# Changes to an antibody Fv modelled against a Deinococcus TUDOR domain protein

The target was the hypervirulence associated protein TUDOR domain-containing protein from Deinococcus.

Target sequence: MALKVGDHVKWKSHGGEARGRVVQVAHTDGEVGGFHYRASRDDPRSIVELQDGKHAAHTGEALTKVE

Starting Fv, numbered sequentially along each chain: VH: EVQLQQSGAELVRPGASVKLSCKASGYTDTGFIFHWVKQTPVHGLEWIGAIFLESGNPVYNQKFKGKATLTADISSTTAYMELRSLTSEDSAVYFCISVKITSITRYWGQGTTLTVSS VL: DIVMTQSPSSLAVSAGEKVTLSCKSSQSLFDEEDGDNQLAWYQQKPGLSPTLLIYWASTRFSGVPDRFTGSGSGTDFTLTITSVQAEDLAVYYCKQSIDDPTFGGGTKLEIK

A model of the two together, with the target as the first chain:
């Protein structure tokens, strides 16, 4: 499922279900919040902001869009 | 080309507060996170926290909660860090760093020297 | 917090020599989702801001000379500089970013 900026998403994290908002989609390697993520055109990363202000980078497969 | 200009050196007394600034120029969007790092000869580099310019939502190293407050102004592309209840332990060089969230592009400010002297 | 321990704290070598710097973390830096170690090396020359040398433990940042080689995984990491140059005079920091970033104490490299 294609994700776009502004989508609200959830995913499995270490402490249970996490939620956030997609703030960008990356198609090249990058860094968010100190974390170096791997990305390409064929394997992009959605950059999400959590409610606490932290950021994460996840594959589309790891994320579920919420209504 | 993005450039970061940090505010000038500060000499302050214990117990006071100070607000440091980090102005970015050359931005074409708001997809940048500003990090703040403290550097001392004894402890080296310590991450203080970060703030996403677009949302204004900060995140802090637990060690610096209560000491540092991060804010940002989208219209001027400026990040701010306020340090309160200053002691000699707060004397350091403070760097701001901006990172574009979709690339490995990192820009460092020149550092601001803070001296807390009684 | 994840504690990063660097050794040695300082060393002096002659130009052309090989040096090996150690960085150890209190927890694994391996990220299972991407399969990468979240370990970076920074170089700080006197009077300047730090610059990124290595990320993902072994990937050289753009423009970094081949004489800088990062290796290791999990909790044990090494930066090797082959044929040290005069311009390599700096403090070298490792940094983890599997969680909130923490830095090692640094290794000061001097050229005799």
């Amino acid at each position: 499922m294609a994700l776009k900026v502004g989508d609200h998403v959830k995913w499995k994290s270490h402490g249970g279900e996490a939620r956030g908002r997609v703030v960008q989609v990356a198609h090249t390697d990058g860094e968010v919040g100190g974390f170096h993520y791997r990305a390409s055109r064929d394997d992009p990363r959605s950059i999400v902001e959590l409610q606490d202000g932290k950021h994460a980078a996840h594959t589309g497969e790891a994320l579920t869009k919420v209504e | 080309e993005v450039q970061l200009q940090q505010s000038g050196a500060e000499l302050v007394r214990p117990g006071a507060s100070v607000k440091l600034s980090c102005k970015a120029s050359g931005y074409t969007d708001t997809g940048f996170i500003f990090h703040w790092v403290k550097q001392t000869p004894v402890h080296g580099l310590e991450w203080i926290g970060a703030i996403f310019l677009e949302s204004g939502n900060p995140v802090y190293n637990q060690k610096f909660k209560g000491k540092a407050t991060l804010t940002a102004d989208i219209s001027s592309t400026t990040a701010y860090m306020e340090l309160r209840s200053l002691t000699s332990e707060d004397s350091a060089v403070y760097f701001c760093i901006s990172v574009k969230i979709t690339s490995i592009t990192r820009y460092w400010g020149q550092g601001t020297t803070l001296t807390v002297s009684s | 917090d994840i504690v990063m321990t660097q050794s040695p704290s300082s060393l002096a070598v002659s130009a052309g020599e090989k040096v090996t710097l150690s960085c150890k973390s209190s927890q694994s830096l391996f990220d299972e989702e991407d399969g990468d170690n979240q370990l970076a090396w920074y170089q700080q020359k006197p009077g300047l801001s730090p610059t990124l040398l290595i990320y993902w433990a072994s990937t050289r940042f753009s423009g970094v000379p081949d004489r800088f080689t990062g290796s290791g995984s999990g909790t044990d990491f090494t930066l090797t500089i082959t044929s040290v140059q005069a311009e390599d005079l700096a403090v070298y920091y490792c940094k983890q970013s599997i969680d909130d970033p923490t830095f090692g104490g640094g290794t000061k490299l001097e050229i005799k």

All structures and outcomes described here were computed, and none was measured.

Mutant 1. Asparagine was put in place of heavy-chain Thr102 (CDR-H3), and glutamate in place of light-chain Asp36 (CDR-L1). The threonine had rested against target Gln24 and Ala26, its backbone hydrogen-bonded to Thr28, while the aspartate had formed a salt bridge with target Arg38. The result was a predicted loss, and the starting design remained the template. No reliable pose emerged to show which change was responsible.

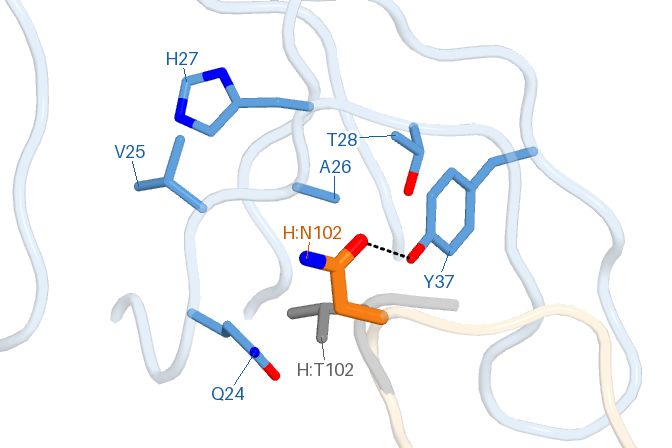
Asparagine (orange) in place of heavy-chain Thr102 (gray), with target residues including Gln24, Ala26 and Thr28 in blue. In every panel, a dashed line is a polar contact in that particular model; some don't hold up in repeat predictions, and the text doesn't count them.

Mutant 2. The light chain received lysine in place of Asp31 (CDR-L1), which had lain against target Phe35, and glutamate in place of Asp99 (CDR-L3), which had only grazed target Lys54. Computed binding went down. The complex could not be modelled with confidence, leaving the cause open.

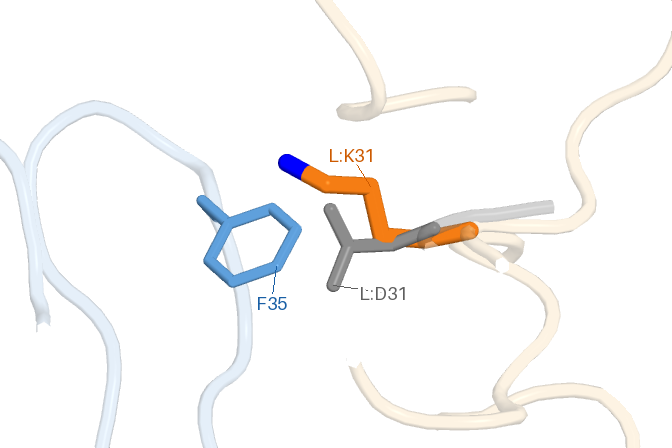
Lysine in place of light-chain Asp31, with target Phe35.

Mutant 3. The heavy chain carried threonine in place of Pro58 (CDR-H2) and tyrosine in place of Ile101 (CDR-H3). The proline had skimmed target Asp52 and Gly53. The isoleucine had nestled among target Gln24, Val32 and Ile47, with a backbone hydrogen bond to Tyr37. This mutant was expected to be a much weaker binder. Its pose was uncertain, but tyrosine may have been too bulky for the site, or losing proline may have loosened CDR-H2.

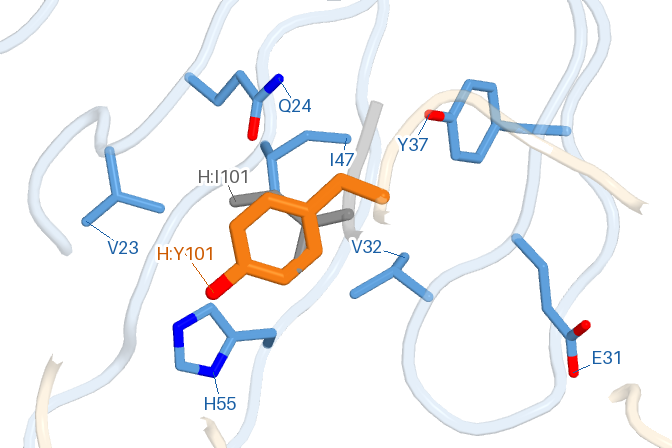
Tyrosine in place of heavy-chain Ile101, with target Gln24, Val32, Tyr37 and Ile47.

Mutant 4. Lysine stood in place of heavy-chain Asn57 (CDR-H2), and glutamine in place of heavy-chain Arg106 (CDR-H3). The asparagine had hydrogen-bonded to target Glu49, and the arginine had formed a salt bridge with target Glu31. Computed binding went up, and the mutant became the template. Lys57 made a salt bridge with target Glu49 and touched Gly53, while Gln106 held target Glu31 through a hydrogen bond. The new charge pair may have outweighed the one given up, although neither change was tested alone.

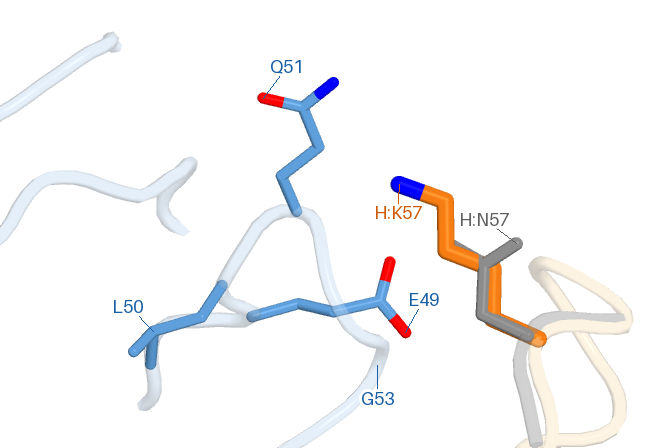
Lysine in place of heavy-chain Asn57, with target Glu49 and Gly53.

Mutant 5. Aspartate was introduced in place of both heavy-chain Thr102, which had contacted target Gln24 and Ala26, and light-chain Glu33 (CDR-L1), which had hydrogen-bonded to target His58. A predicted loss followed. Heavy-chain Asp102 retained only target Gln24, and light-chain Asp33 had no lasting contact, though heavy-chain Ile101 now reached target His55. Aspartate was probably too short to replace the glutamate and too polar to pack as threonine had.

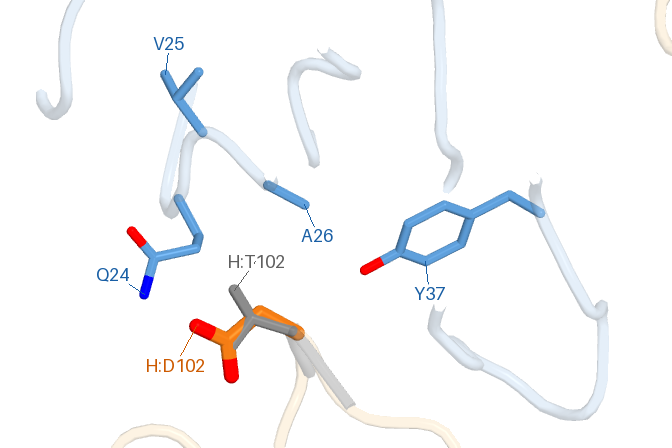
Aspartate in place of heavy-chain Thr102, with target Gln24 and Ala26.

Mutant 6. The heavy chain took valine in place of Ile101 and alanine in place of Thr102, neighbours that had together engaged target Gln24, Ala26, Val32, Tyr37 and Ile47. Computed binding went down sharply. Ala102 preserved the threonine's contacts, whereas Val101 lost target Val32 and the backbone bond to Tyr37. This suggested that valine underfilled a largely hydrophobic site, though the alanine may also have contributed.

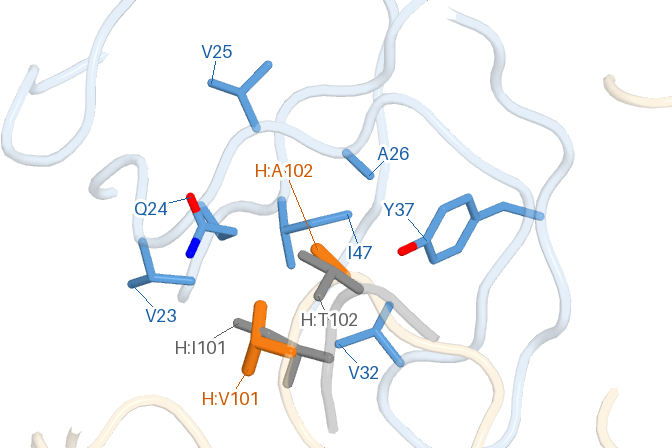
Valine and alanine in place of heavy-chain Ile101 and Thr102, with target Gln24, Ala26, Val32 and Ile47.

Mutant 7. The changes were threonine in place of heavy-chain Ile104 (CDR-H3) and valine in place of light-chain Pro101 (CDR-L3). The isoleucine had leaned on target Gly30 and His36, and the proline had brushed target Gly33. The mutant was expected to be a stronger binder and was adopted as the template. Thr104 lay against target Asp29 and Gly30, while Val101 only grazed target Gly33 and Gly34. A small polar residue may have suited the acidic target loop, but an effect of valine on the shape of CDR-L3 was also possible.

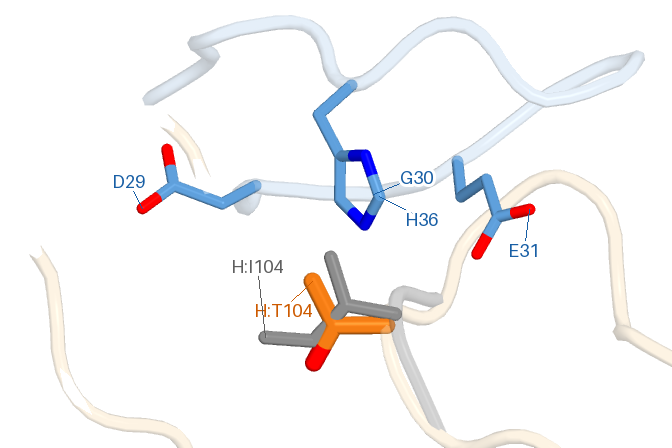
Threonine in place of heavy-chain Ile104, with target Asp29, Gly30 and His36.

Mutant 8. Glutamine was put in place of heavy-chain His35 (CDR-H1), and isoleucine in place of light-chain Gln38 (CDR-L1). The histidine had contacted target Gly33. Gln38 had packed against target Phe35 and His36 and hydrogen-bonded to the latter's backbone. The predicted loss was large. Heavy-chain Gln35 made only marginal contact, and light-chain Ile38 retained only target Phe35. Contacts also shifted elsewhere: light-chain Lys95 paired with target Glu31, and heavy-chain Ile101 left target Ile47. An isoleucine side chain cannot hydrogen-bond, which plausibly explained part of the loss.

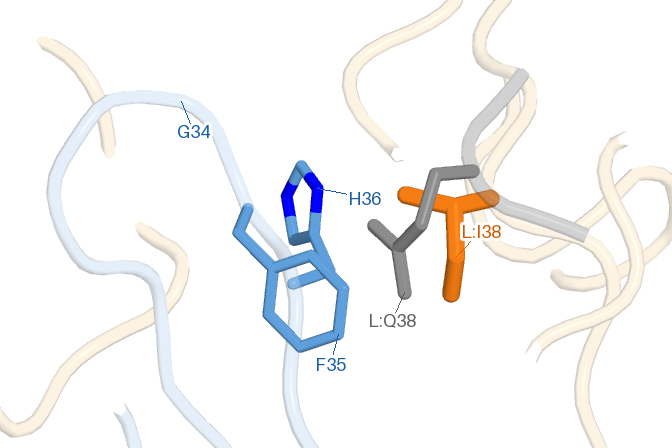
Isoleucine in place of light-chain Gln38, with target Gly34, Phe35 and His36.

Mutant 9. The light chain carried valine in place of Asp34 (CDR-L1) and arginine in place of Lys95 (CDR-L3). The aspartate had formed a salt bridge with target Arg45 and a hydrogen bond to the backbone of Arg38. The lysine had lightly touched target Glu31, Gly34 and His36. Computed binding was essentially unchanged, and the template was kept. Val34 met target Phe35 and bonded through its own backbone to target Arg38, while Arg95 hydrogen-bonded to the backbone of target Gly34. These contacts may have offset the missing salt bridge.

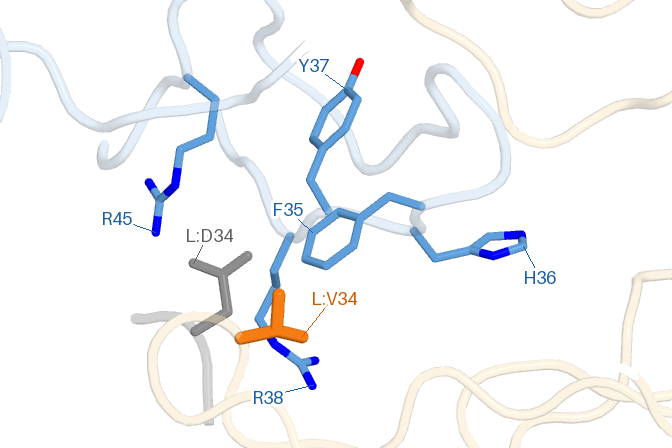
Valine in place of light-chain Asp34, with target Phe35, Arg38 and Arg45.

Mutant 10. Arginine stood in place of heavy-chain Ser55 (CDR-H2), which had hydrogen-bonded to target Glu49, and glutamate in place of light-chain Asp100 (CDR-L3), which had paired with target Lys54. Computed binding went down steeply. Arg55 formed a salt bridge with target Glu49, but heavy-chain Lys57 lost its own, and the arginine lay near the positive target Arg21. Light-chain Glu100 made no stable contact, although light-chain Lys95 paired with target Glu31. Charge repulsion and the broken salt bridges were the likely costs.

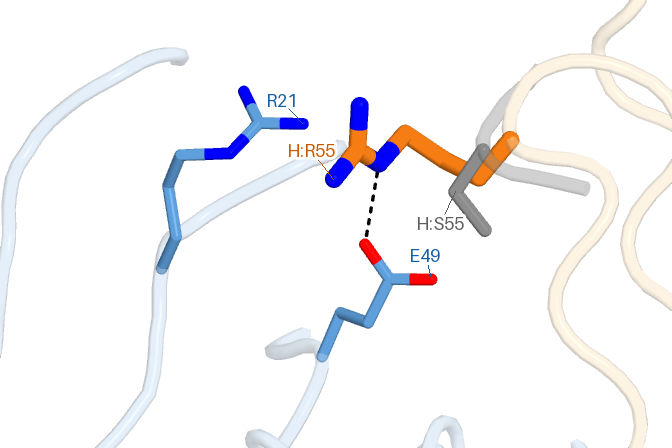
Arginine in place of heavy-chain Ser55, with target Arg21 and Glu49.

Mutant 11. This mutant had histidine in place of heavy-chain Ser55 and tyrosine in place of light-chain Gln38. The old residues had hydrogen-bonded to target Glu49 and the backbone of target His36, respectively. A large predicted loss resulted, with no dependable model of the complex. Either ring may have been hard to accommodate where a slimmer polar side chain had fitted.

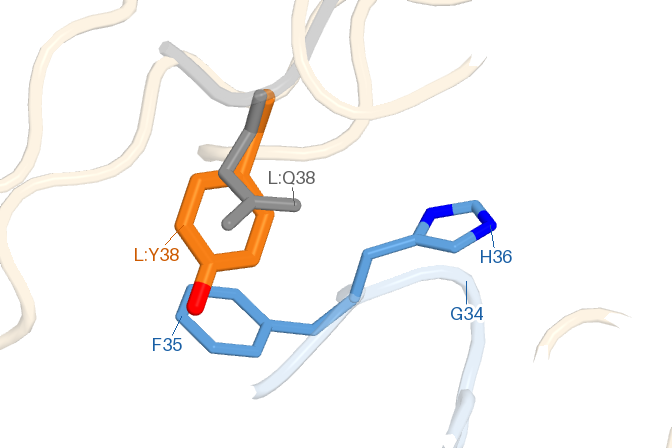
Tyrosine in place of light-chain Gln38, overlaid on the template's pose, with target Gly34, Phe35 and His36.

Mutant 12. The light chain received aspartate in place of Trp56 (CDR-L2) and leucine in place of Ser97 (CDR-L3). The tryptophan had covered target Asp29, His36, Tyr37 and Arg38 and hydrogen-bonded to the His36 backbone. The serine had sat against target Gly34, bonded to its backbone. The mutant was expected to be a far weaker binder. It could not be placed reliably, but removing a broad aromatic surface and both side-chain hydrogen-bond donors was a plausible cause.

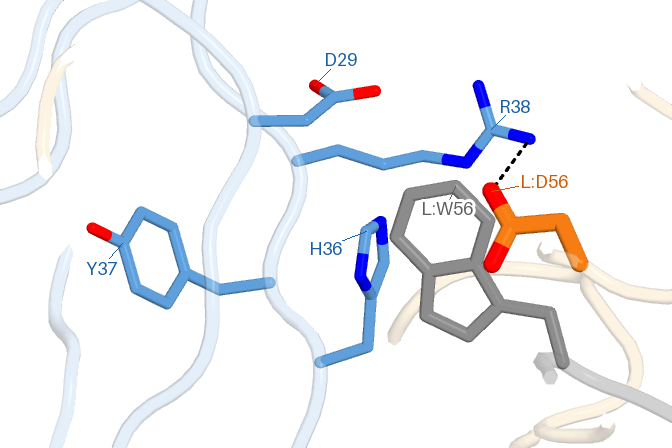
Aspartate in place of light-chain Trp56, with target Asp29, His36, Tyr37 and Arg38.

Mutant 13. In CDR-L3, tyrosine was put in place of light-chain Lys95 and phenylalanine in place of light-chain Ile98. The lysine had made glancing contact with target Glu31, Gly34 and His36, and the isoleucine with target Phe35. Computed binding went down by a wide margin, and no trustworthy pose was obtained. The faint original contacts did not explain so large an effect.

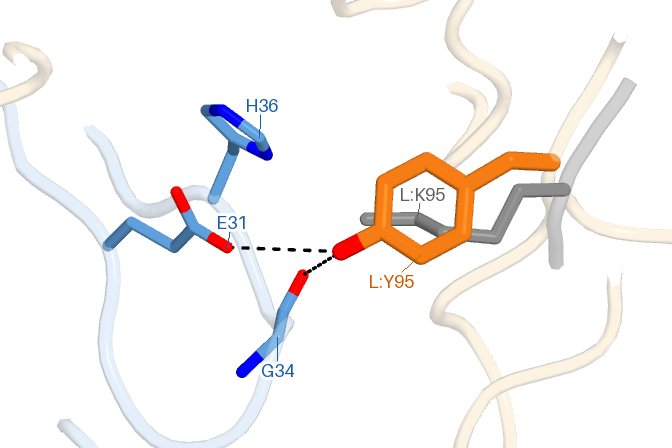
Tyrosine in place of light-chain Lys95, with target Glu31, Gly34 and His36.

Mutant 14. The heavy chain took tyrosine in place of Phe52 (CDR-H2), which had rested on target Val23 and His55, and phenylalanine in place of Ile101, which had sat among target Gln24, Val32 and Ile47. The outcome was a large predicted loss. Tyr52 lost target Val23, yet Phe101 kept the isoleucine's contacts and added target Val23 and His55, and light-chain Glu33 gained a hydrogen bond to target Thr59. The contacts alone did not account for the result, though the enlarged side chains may have crowded the same patch.

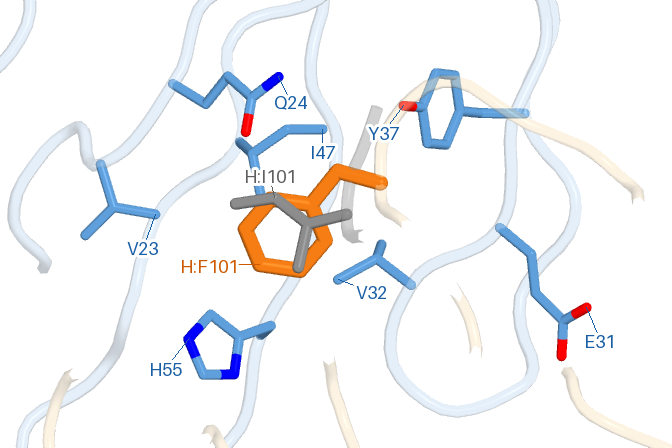
Phenylalanine in place of heavy-chain Ile101, with target Val23, Gln24, Val32, Ile47 and His55.

Mutant 15. Asparagine in place of heavy-chain Ser103 (CDR-H3) was combined with isoleucine in place of light-chain Gln38. The serine had bonded backbone to backbone with target Glu31, and the glutamine had engaged target Phe35 and His36. A much weaker binder was predicted, and its pose remained unresolved. As in mutant 8, loss of the glutamine's hydrogen bond was a possible cause, but the asparagine's share was unknown.

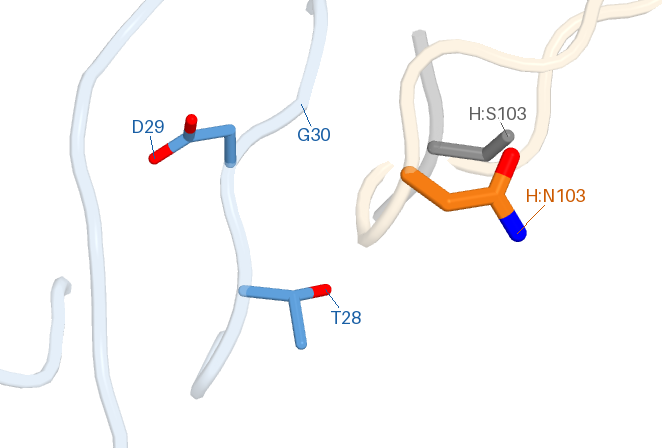
Asparagine in place of heavy-chain Ser103, with target Thr28, Asp29 and Gly30.

Mutant 16. The light chain carried tyrosine in place of Gln38, the partner of target Phe35 and His36, and threonine in place of Val101, which had skimmed target Gly33 and Gly34. Computed binding went down greatly, and the complex had no reliable geometry. Every mutant lacking light-chain Gln38 had shown a large predicted loss whatever the accompanying change, which implicated this residue without isolating it.

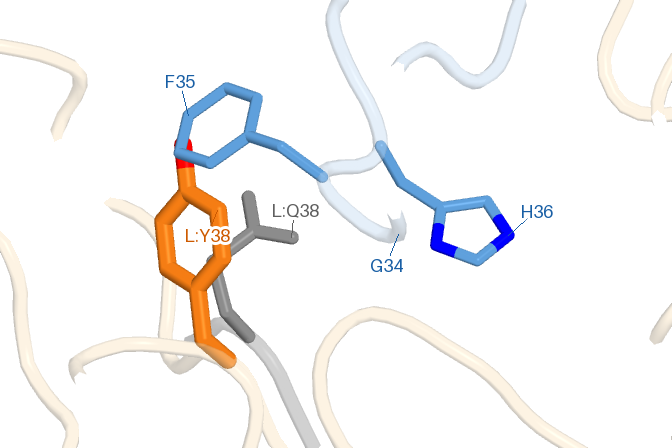
Tyrosine in place of light-chain Gln38, superposed on the template's pose beside target Gly34, Phe35 and His36.

Mutant 17. Asparagine stood in place of heavy-chain Gly31 (CDR-H1), which had made no persistent contact, and phenylalanine in place of light-chain Asp31, which had lain against target Phe35. The pair gave a predicted gain and was carried into the template. Light-chain Phe31 also packed against target Phe35, while heavy-chain Asn31 brushed target Val23 and Gln24. An aromatic ring probably suited Phe35 better than the charged aspartate or the lysine of mutant 2, although the asparagine may have helped too.

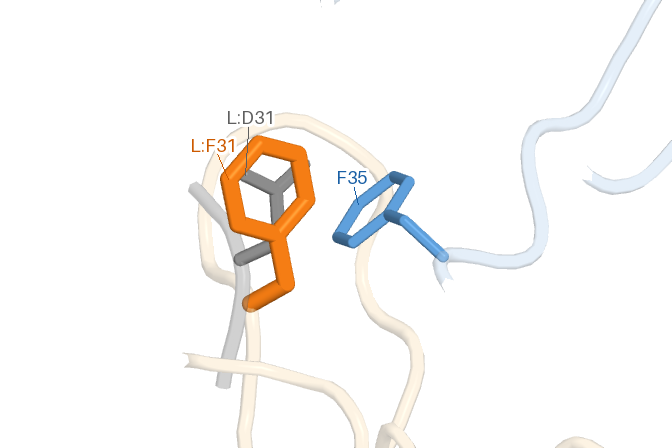
Phenylalanine in place of light-chain Asp31, with target Phe35.

Mutant 18. The heavy chain received aspartate in place of Glu54 (CDR-H2), which had formed a salt bridge with target Arg21, and tyrosine in place of Thr104, which had contacted target Asp29 and Gly30. This mutant was expected to be a much weaker binder. Asp54 had no lasting contact, probably because it was too short to reach the arginine. Tyr104 added target His36, but heavy-chain Thr102 lost target Ala26, suggesting that the ring displaced part of CDR-H3.

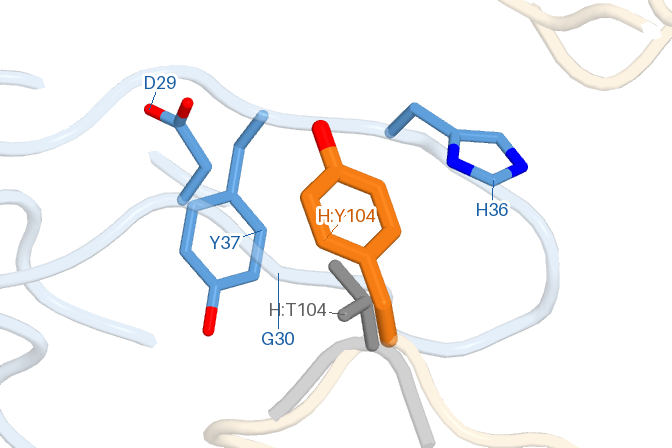
Tyrosine in place of heavy-chain Thr104, with target Asp29, Gly30 and His36.

The best design overall was mutant 17, which combined heavy-chain Asn31, Lys57, Thr104 and Gln106 with light-chain Phe31 and Val101. It showed a large predicted gain over the starting design, and its interface was modelled with confidence.

Final sequence: VH: EVQLQQSGAELVRPGASVKLSCKASGYTDTNFIFHWVKQTPVHGLEWIGAIFLESGKPVYNQKFKGKATLTADISSTTAYMELRSLTSEDSAVYFCISVKITSTTQYWGQGTTLTVSS VL: DIVMTQSPSSLAVSAGEKVTLSCKSSQSLFFEEDGDNQLAWYQQKPGLSPTLLIYWASTRFSGVPDRFTGSGSGTDFTLTITSVQAEDLAVYYCKQSIDDVTFGGGTKLEIK

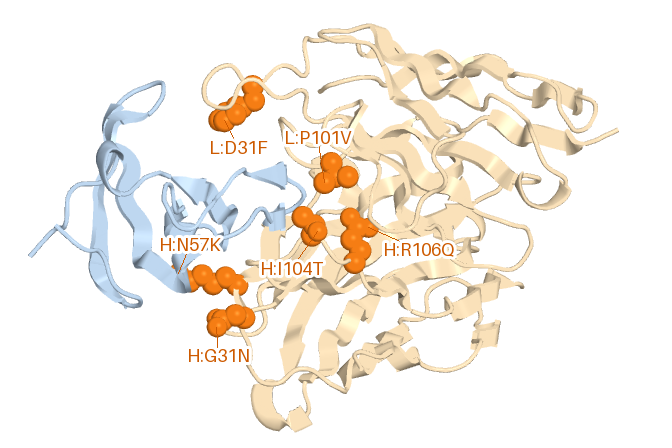
The final complex, with the target in pale blue, the Fv in pale orange and side chains that differ from the start as orange spheres.

Because changes came in pairs, preferences at single positions remained inferences. Along the target segment from Gly34 to Arg38, the predictions favored light-chain side chains that hydrogen-bonded to the target backbone, namely Gln38, Trp56 and Ser97, together with an aromatic residue at light-chain position 31 against target Phe35. In the heavy chain they favored a medium-sized aliphatic residue, Ile101, against target Val32 and Ile47, small polar threonines at 102 and 104, and Phe52 against target Val23 and His55.

The predictions also favored complementary charges of suitable reach: heavy-chain Glu54 and Lys57 opposite target Arg21 and Glu49, and light-chain Asp36 and Asp100 opposite target Arg38 and Lys54. A neutral hydrogen bond sufficed at heavy-chain position 106, and the salt bridge of light-chain Asp34 appeared replaceable. They disfavored mutants that enlarged or trimmed heavy-chain Ile101, added bulk at heavy-chain positions 55 or 104, shortened contacting glutamates, put aromatic rings at light-chain positions 95 and 98, or replaced light-chain Gln38 or Trp56.